Design review of a minibinder against a YopX domain protein

The target is a YopX protein domain-containing protein from Bacillota.

Target sequence: MSLVEHTYRVFKSTWGIYIKIIAEHTSISNYNEQDGIIEVCEGLKLVFANKQIVGEDTIIDEDVIYLIEGLKKVSGQILSNSKYEKNTIIVIHSINIAPCDFQEEGLVAAMIEWASIAFGFEVPPIDVAFNKETNKYEFLY

Starting binder sequence: MREYFNELFLQALREGIEQAFEELFQYIFENYVNSGGEDKEVFFNLLPQLEHTFERFLIRKAKENQ

All structures and binding effects described here are computed, not measured.

L13I/V33Q/R60Q likely makes a much tighter binder than the starting design. In the binder's first helix, L13 rests on target E56, whereas I13 meets target G55 and P99. In the third helix, R60 hydrogen bonds to the target backbone at G55 and T58, while Q60 instead lies against target V54. Position 33, in the second helix, has no lasting contact either way. The branched isoleucine may suit the nonpolar proline ring, but no edit can be credited alone. This mutant becomes the incumbent, the design on which further edits are made.

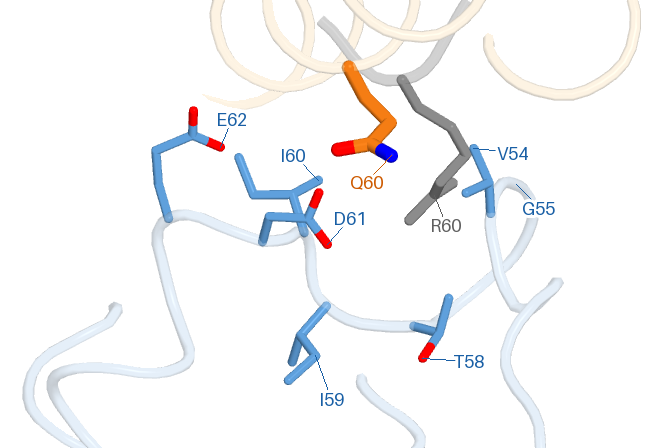
R60Q near target V54, G55, T58 and I60, with the old side chain gray, the new one orange and target residues blue. Each close-up shows one of several predicted models, with close polar atoms joined by dashes; some don't hold up in repeat predictions, and the text doesn't count them.

F43Y on the binder puts predicted binding up against the incumbent. Neither ring at this third-helix position keeps contact with the target, and the only change elsewhere is that binder N6 leaves target P99. The contacts do not explain the gain. F43Y is carried forward.

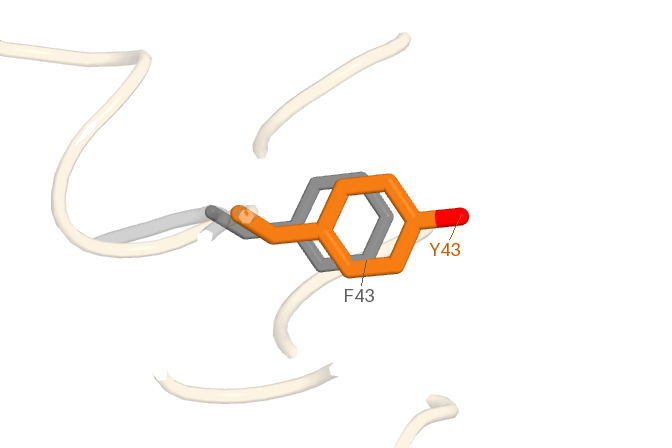
F43Y, with no target residue close enough to draw.

Following E41N/Q49F/Q60I, modelled binding is greatly reduced. In the incumbent's third helix, E41 touches target T14, Q60 touches target V54 and I60, and Q49 lies on target W15 while hydrogen bonding to the backbone of C100 and F102. The mutant cannot be placed reliably on the target. A phenylalanine side chain cannot form those hydrogen bonds, a plausible cause, though the other edits may contribute. The incumbent stands.

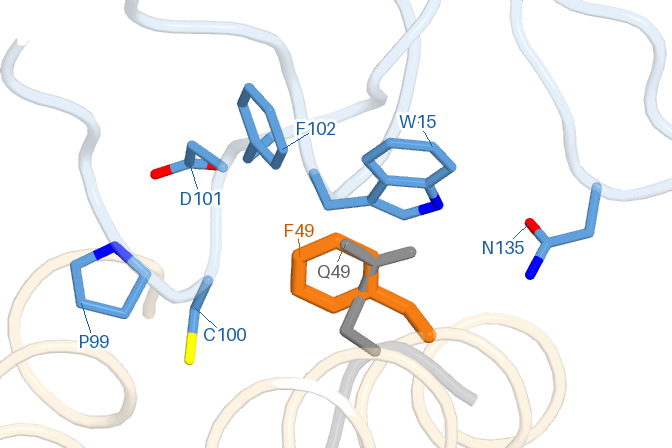
Q49F with target W15, C100, F102 and their neighbors.

N6F is predicted to weaken binding sharply, and is dropped. N6, in the binder's first helix, fits against target A98 and C100 and hydrogen bonds to the C100 backbone. F6 only grazes target P99, while binder R2 and L10 lose hold of target F11 and D57, respectively. The site appears to suit a small polar side chain better than a bulky ring.

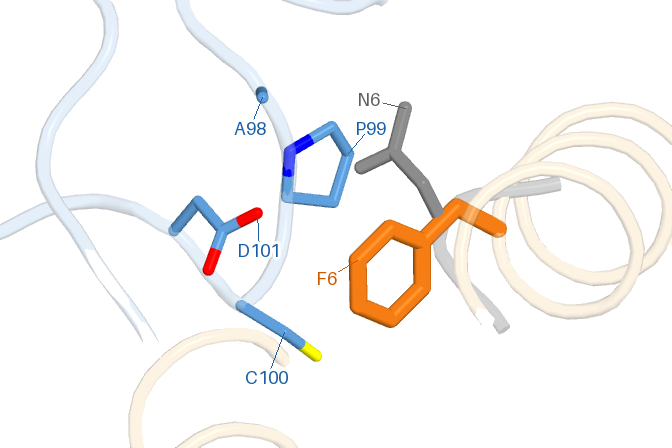
N6F beside target A98, P99, C100 and D101.

Computed binding by the V42N mutant trails far behind that of the incumbent. Both side chains sit against target T14 from the third helix. Binder E41 loses T14, although binder R2 adds contact with target D101 and binder N45 with target N135. Valine may offer the threonine's methyl group a nonpolar surface that an amide lacks, and asparagine is also a poor helix former. V42 stays.

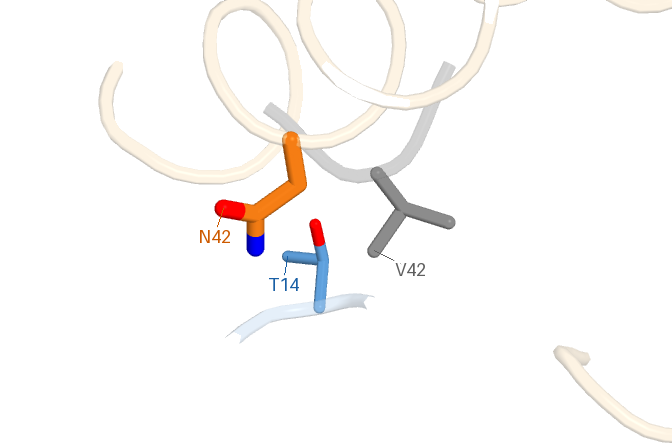
V42N next to target T14.

With R2M/Q60M/E64M in place, predicted binding falls steeply. In the first helix, M2 touches target W15, C100 and D101 but cannot reproduce the salt bridge from R2 to D101. Binder M60 keeps target I60 and loses V54, and binder M64 gives up a faint contact with that valine. Binder E41 and N45 also lose their links to target T14. Removing the charge pair may matter, but the edits are not separated, and none is kept.

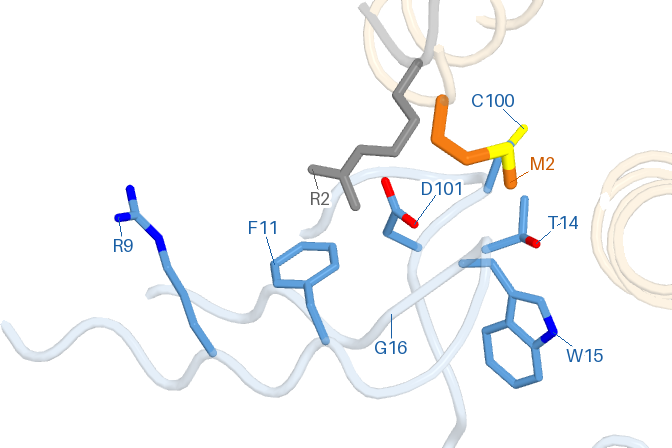
R2M among target F11, W15, C100 and D101.

E64D likely leaves the binder neither tighter nor looser than the incumbent. Either acid, near the end of the third helix, only brushes target V54. Nearby, binder Q60 gains hydrogen bonding to target D61 as binder K63 loses its salt bridge there. Binder R2 adds contact with target D101, and binder N6 loses its bond to target C100. These shifts may offset one another, and E64 remains.

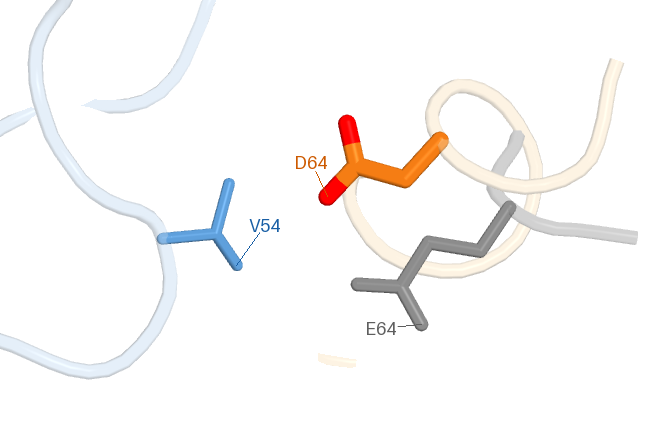
E64D near target V54.

L46A/P48D/R56D on the binder sends predicted binding far down. Binder L46 and P48 only skim target C100 and N135, respectively, but R56, farther along the third helix, lies against target I60 and F102 and forms salt bridges with D63 and E104. No dependable bound arrangement emerges for the mutant. An aspartate facing those acids would probably be repelled, although the other edits may share the cost. All are discarded.

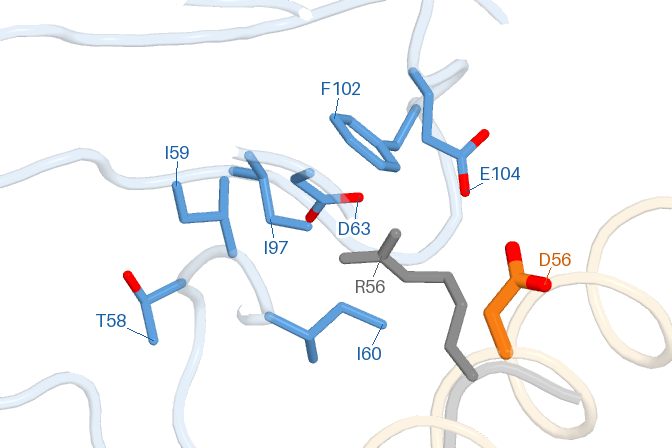
R56D, with the mutant laid onto the earlier design's pose, near target I60, D63, F102 and E104.

Following E64H, modelled binding is essentially unaltered. The histidine loses the glutamate's marginal contact with target V54, and nothing else changes. Together with E64D, this suggests that binder position 64 contributes little and does not need a negative charge. The incumbent is retained.

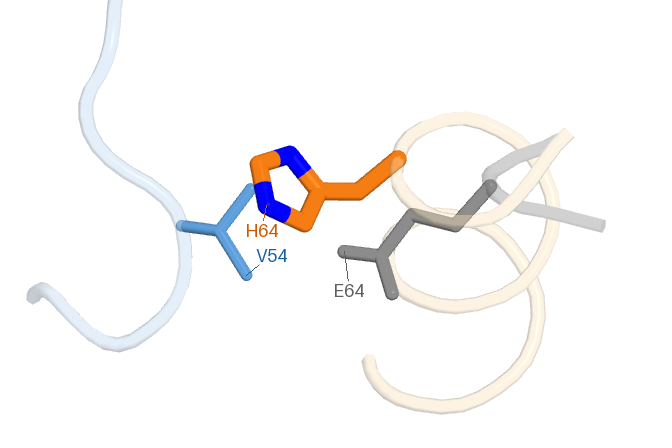
E64H near target V54.

I13Y/V42N/N45E is predicted to weaken binding greatly. Binder Y13 contacts target E56, where I13 contacts P99. Binder N42 stays on target T14, and E45 keeps the hydrogen bond to T14 while adding bonds to target S13 and, through its own backbone, N135. Because V42N is already very costly alone, the result says little about the other edits, except that the added hydrogen bonds do not rescue it. None is adopted.

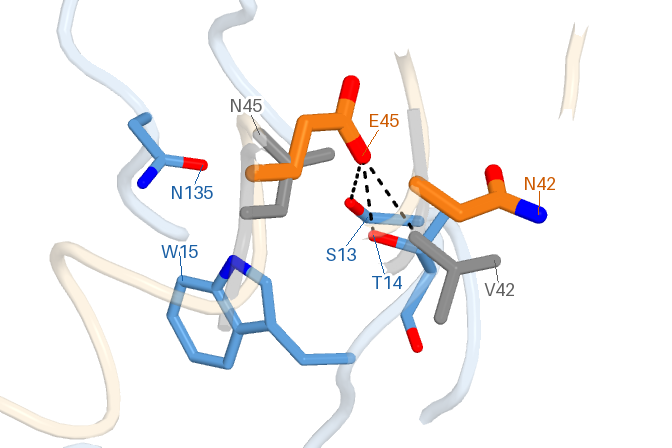
N45E and V42N with target S13, T14, W15 and N135.

Computed binding by the F9R/V42E/Q49R mutant falls far short of the incumbent's, and its position on the target is uncertain. Each edit puts a charge where a neutral side chain fits: first-helix F9 on target P99 and C100, V42 on target T14, and Q49 against target W15 and the nearby backbone. Shielding those charges from water is probably expensive, though their separate effects are unknown. The mutant is set aside.

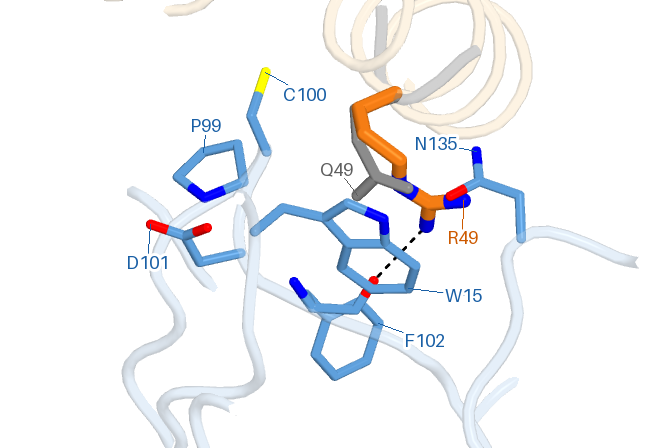
Q49R near target W15, C100, D101 and F102.

With N31L in place, predicted binding rises. This second-helix position has no persistent target contact before or after, and the other contacts are unchanged, so the interface offers no explanation. Leucine favors helices more than asparagine does and might steady the binder's fold. N31L joins the incumbent.

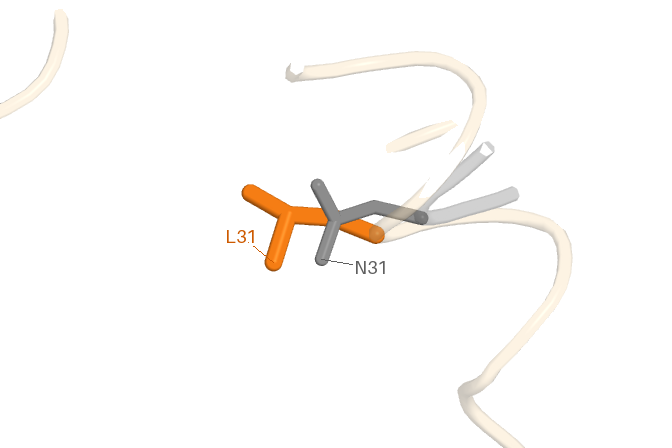
N31L, with no target residue near enough to be shown.

N45S likely makes the binder neither tighter nor looser. Serine preserves the hydrogen bond from the third helix to target T14, so a smaller polar group seems sufficient. Binder R2 and H52 add contact with target D101 and E104, respectively, while binder E41 loses T14, which suggests that this last contact is dispensable. N45 is retained.

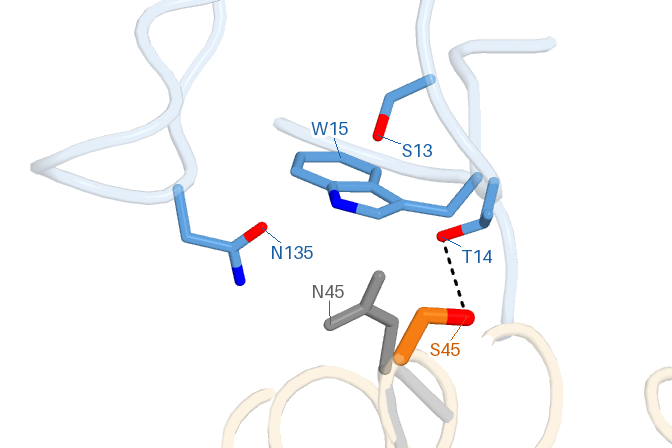
N45S beside target S13, T14, W15 and N135.

P48I on the binder takes predicted binding far below the incumbent's. P48 makes only glancing contact with target N135, yet the mutant has no trustworthy placement. So slight a contact does not account for the loss. Proline can bend a helix, and here it may shape the third helix so that the residues on either side reach the target. The proline stays.

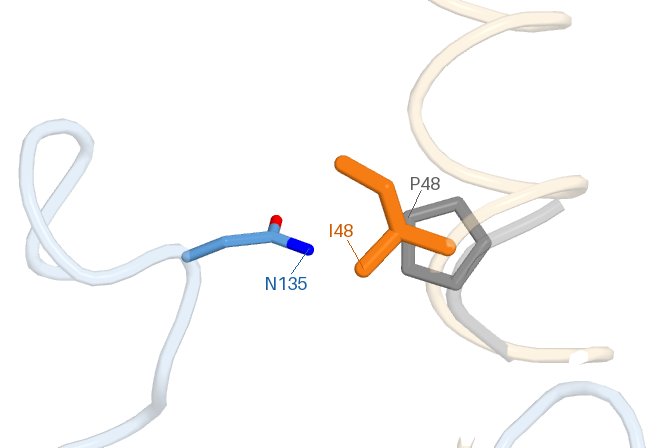
P48I near target N135, with the mutant overlaid on the earlier design's pose.

Following K63N, modelled binding is about the same. Late in the third helix, K63 forms salt bridges with target D61 and E62, which N63 replaces with a hydrogen bond to E62. Salt bridges open to water often contribute little net stability, which may be why a neutral amide serves equally well. The edit is not carried forward.

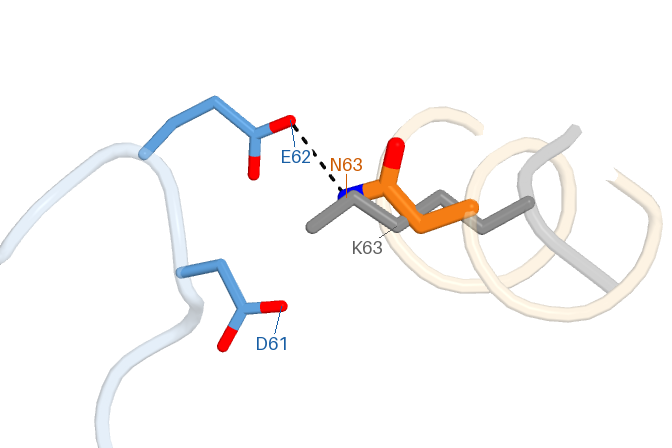
K63N with target D61 and E62.

F9W/N45R/T53F is predicted to weaken binding severely. Binder W9 keeps target P99 but loses C100. Binder R45 leaves target T14 for F130, K132 and N135, and binder F53 trades the threonine's hydrogen bond to the target P99 backbone for contact with I97 and P99. Binder R2 also loses its bonds to the target backbone at T14 and C100. The larger side chains may disturb a close polar fit despite their new contacts, but none can be singled out. The incumbent holds.

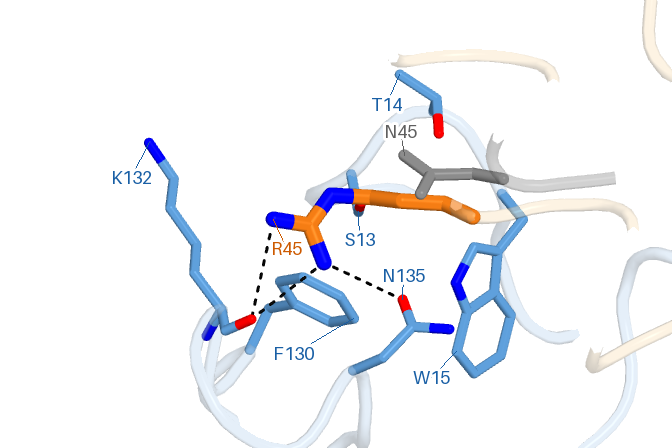
N45R with target T14, F130, K132 and N135.

Computed binding by the L10R/P48F/K63Q mutant lags far behind the incumbent's, with no reliable bound structure. The edits replace first-helix L10, which lies on target D57 and P99, the proline near target N135, and the lysine paired with target D61 and E62. Given P48I and K63N, losing the proline is a likelier cause than losing the lysine, while the effect of L10R is unresolved. None is kept.

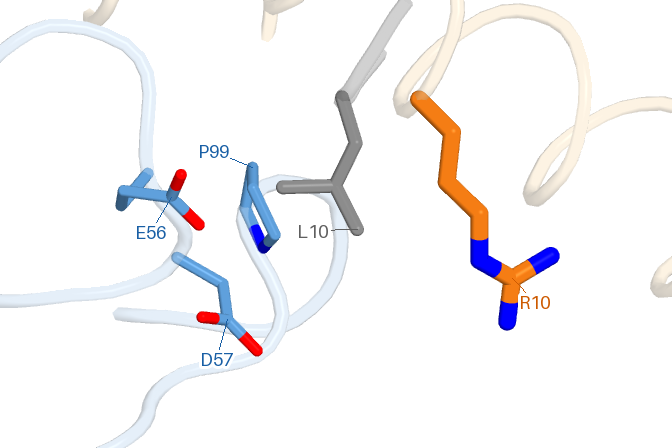
L10R near target E56, D57 and P99, with the mutant laid onto the earlier design's pose.

With H52S in place, predicted binding drops sharply. H52, in the binder's third helix, hydrogen bonds to target E104, whereas serine makes no sustained contact. No other contact changes, so the simplest inference is that this bond matters and serine is too short to make it. H52 stays.

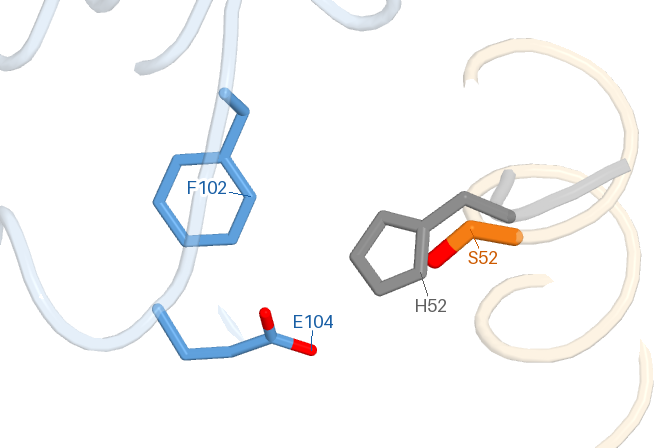
H52S with target F102 and E104.

L10F/I13E/R56M likely makes a much looser binder than the incumbent. The binder adopts a different pose, in which none of the new side chains holds the target. Lost are the contacts of binder L10 with target D57 and P99, of binder I13 with target G55 and P99, and of binder R56 with target I60, F102, D63 and E104. Disturbing a nonpolar patch while removing salt bridges could explain the shift, but the individual costs are unknown. The mutant is dropped.

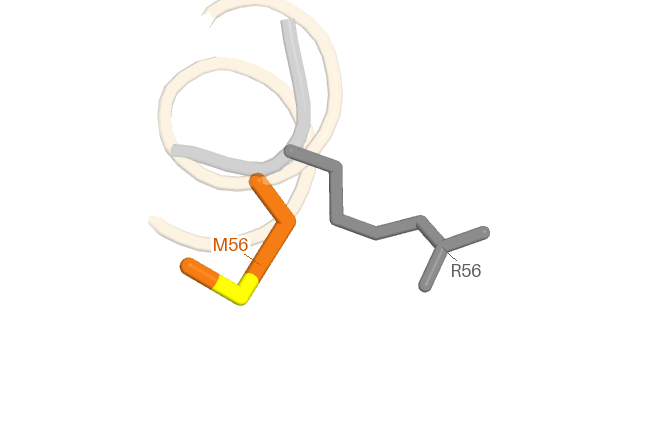
R56M, with the old binder laid onto the new pose and no target residue close enough to draw.

The best design overall carries L13I/N31L/V33Q/F43Y/R60Q. It is predicted to bind far better than the starting design, and its interface is modelled with confidence.

Final binder sequence: MREYFNELFLQAIREGIEQAFEELFQYIFELYQNSGGEDKEVYFNLLPQLEHTFERFLIQKAKENQ

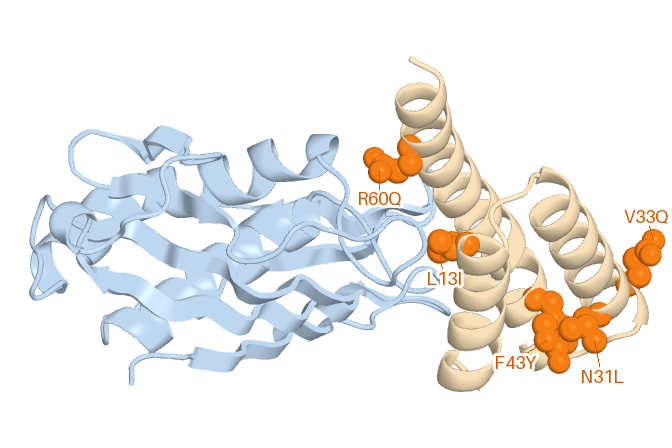
The whole final complex, with the target pale blue, the binder pale orange and side chains that differ from the start as orange spheres.

The predictions favor a binder whose first and third helices close around the target stretch from A98 to E104. On the first helix, they favor a small polar N6 against target A98 and C100, with nonpolar F9, L10 and I13 around target P99 and a positive R2 paired with target D101. On the third, they favor nonpolar V42 on target T14, proline at 48, the Q49 amide by target W15 and the F102 backbone, and H52 reaching target E104. Binder T53 bonds to the target P99 backbone, positive R56 pairs with target D63 and E104, and Q60 rests on target I60. Single edits support binder N6, V42, P48 and H52, while the other preferences rest on contacts and combined edits.

Binder positions 45, 63 and 64 tolerate the polar replacements tried singly. Binder Y43 and L31 each improve predicted binding without steady target contact, so positions off the interface deserve attention. The predictions argue against a bulky ring at binder position 6, asparagine at 42, replacing P48 or shortening H52. With less certainty, they also discourage removing the charge from binder R2 or R56 and crowding target P99 and C100 with larger or newly charged side chains.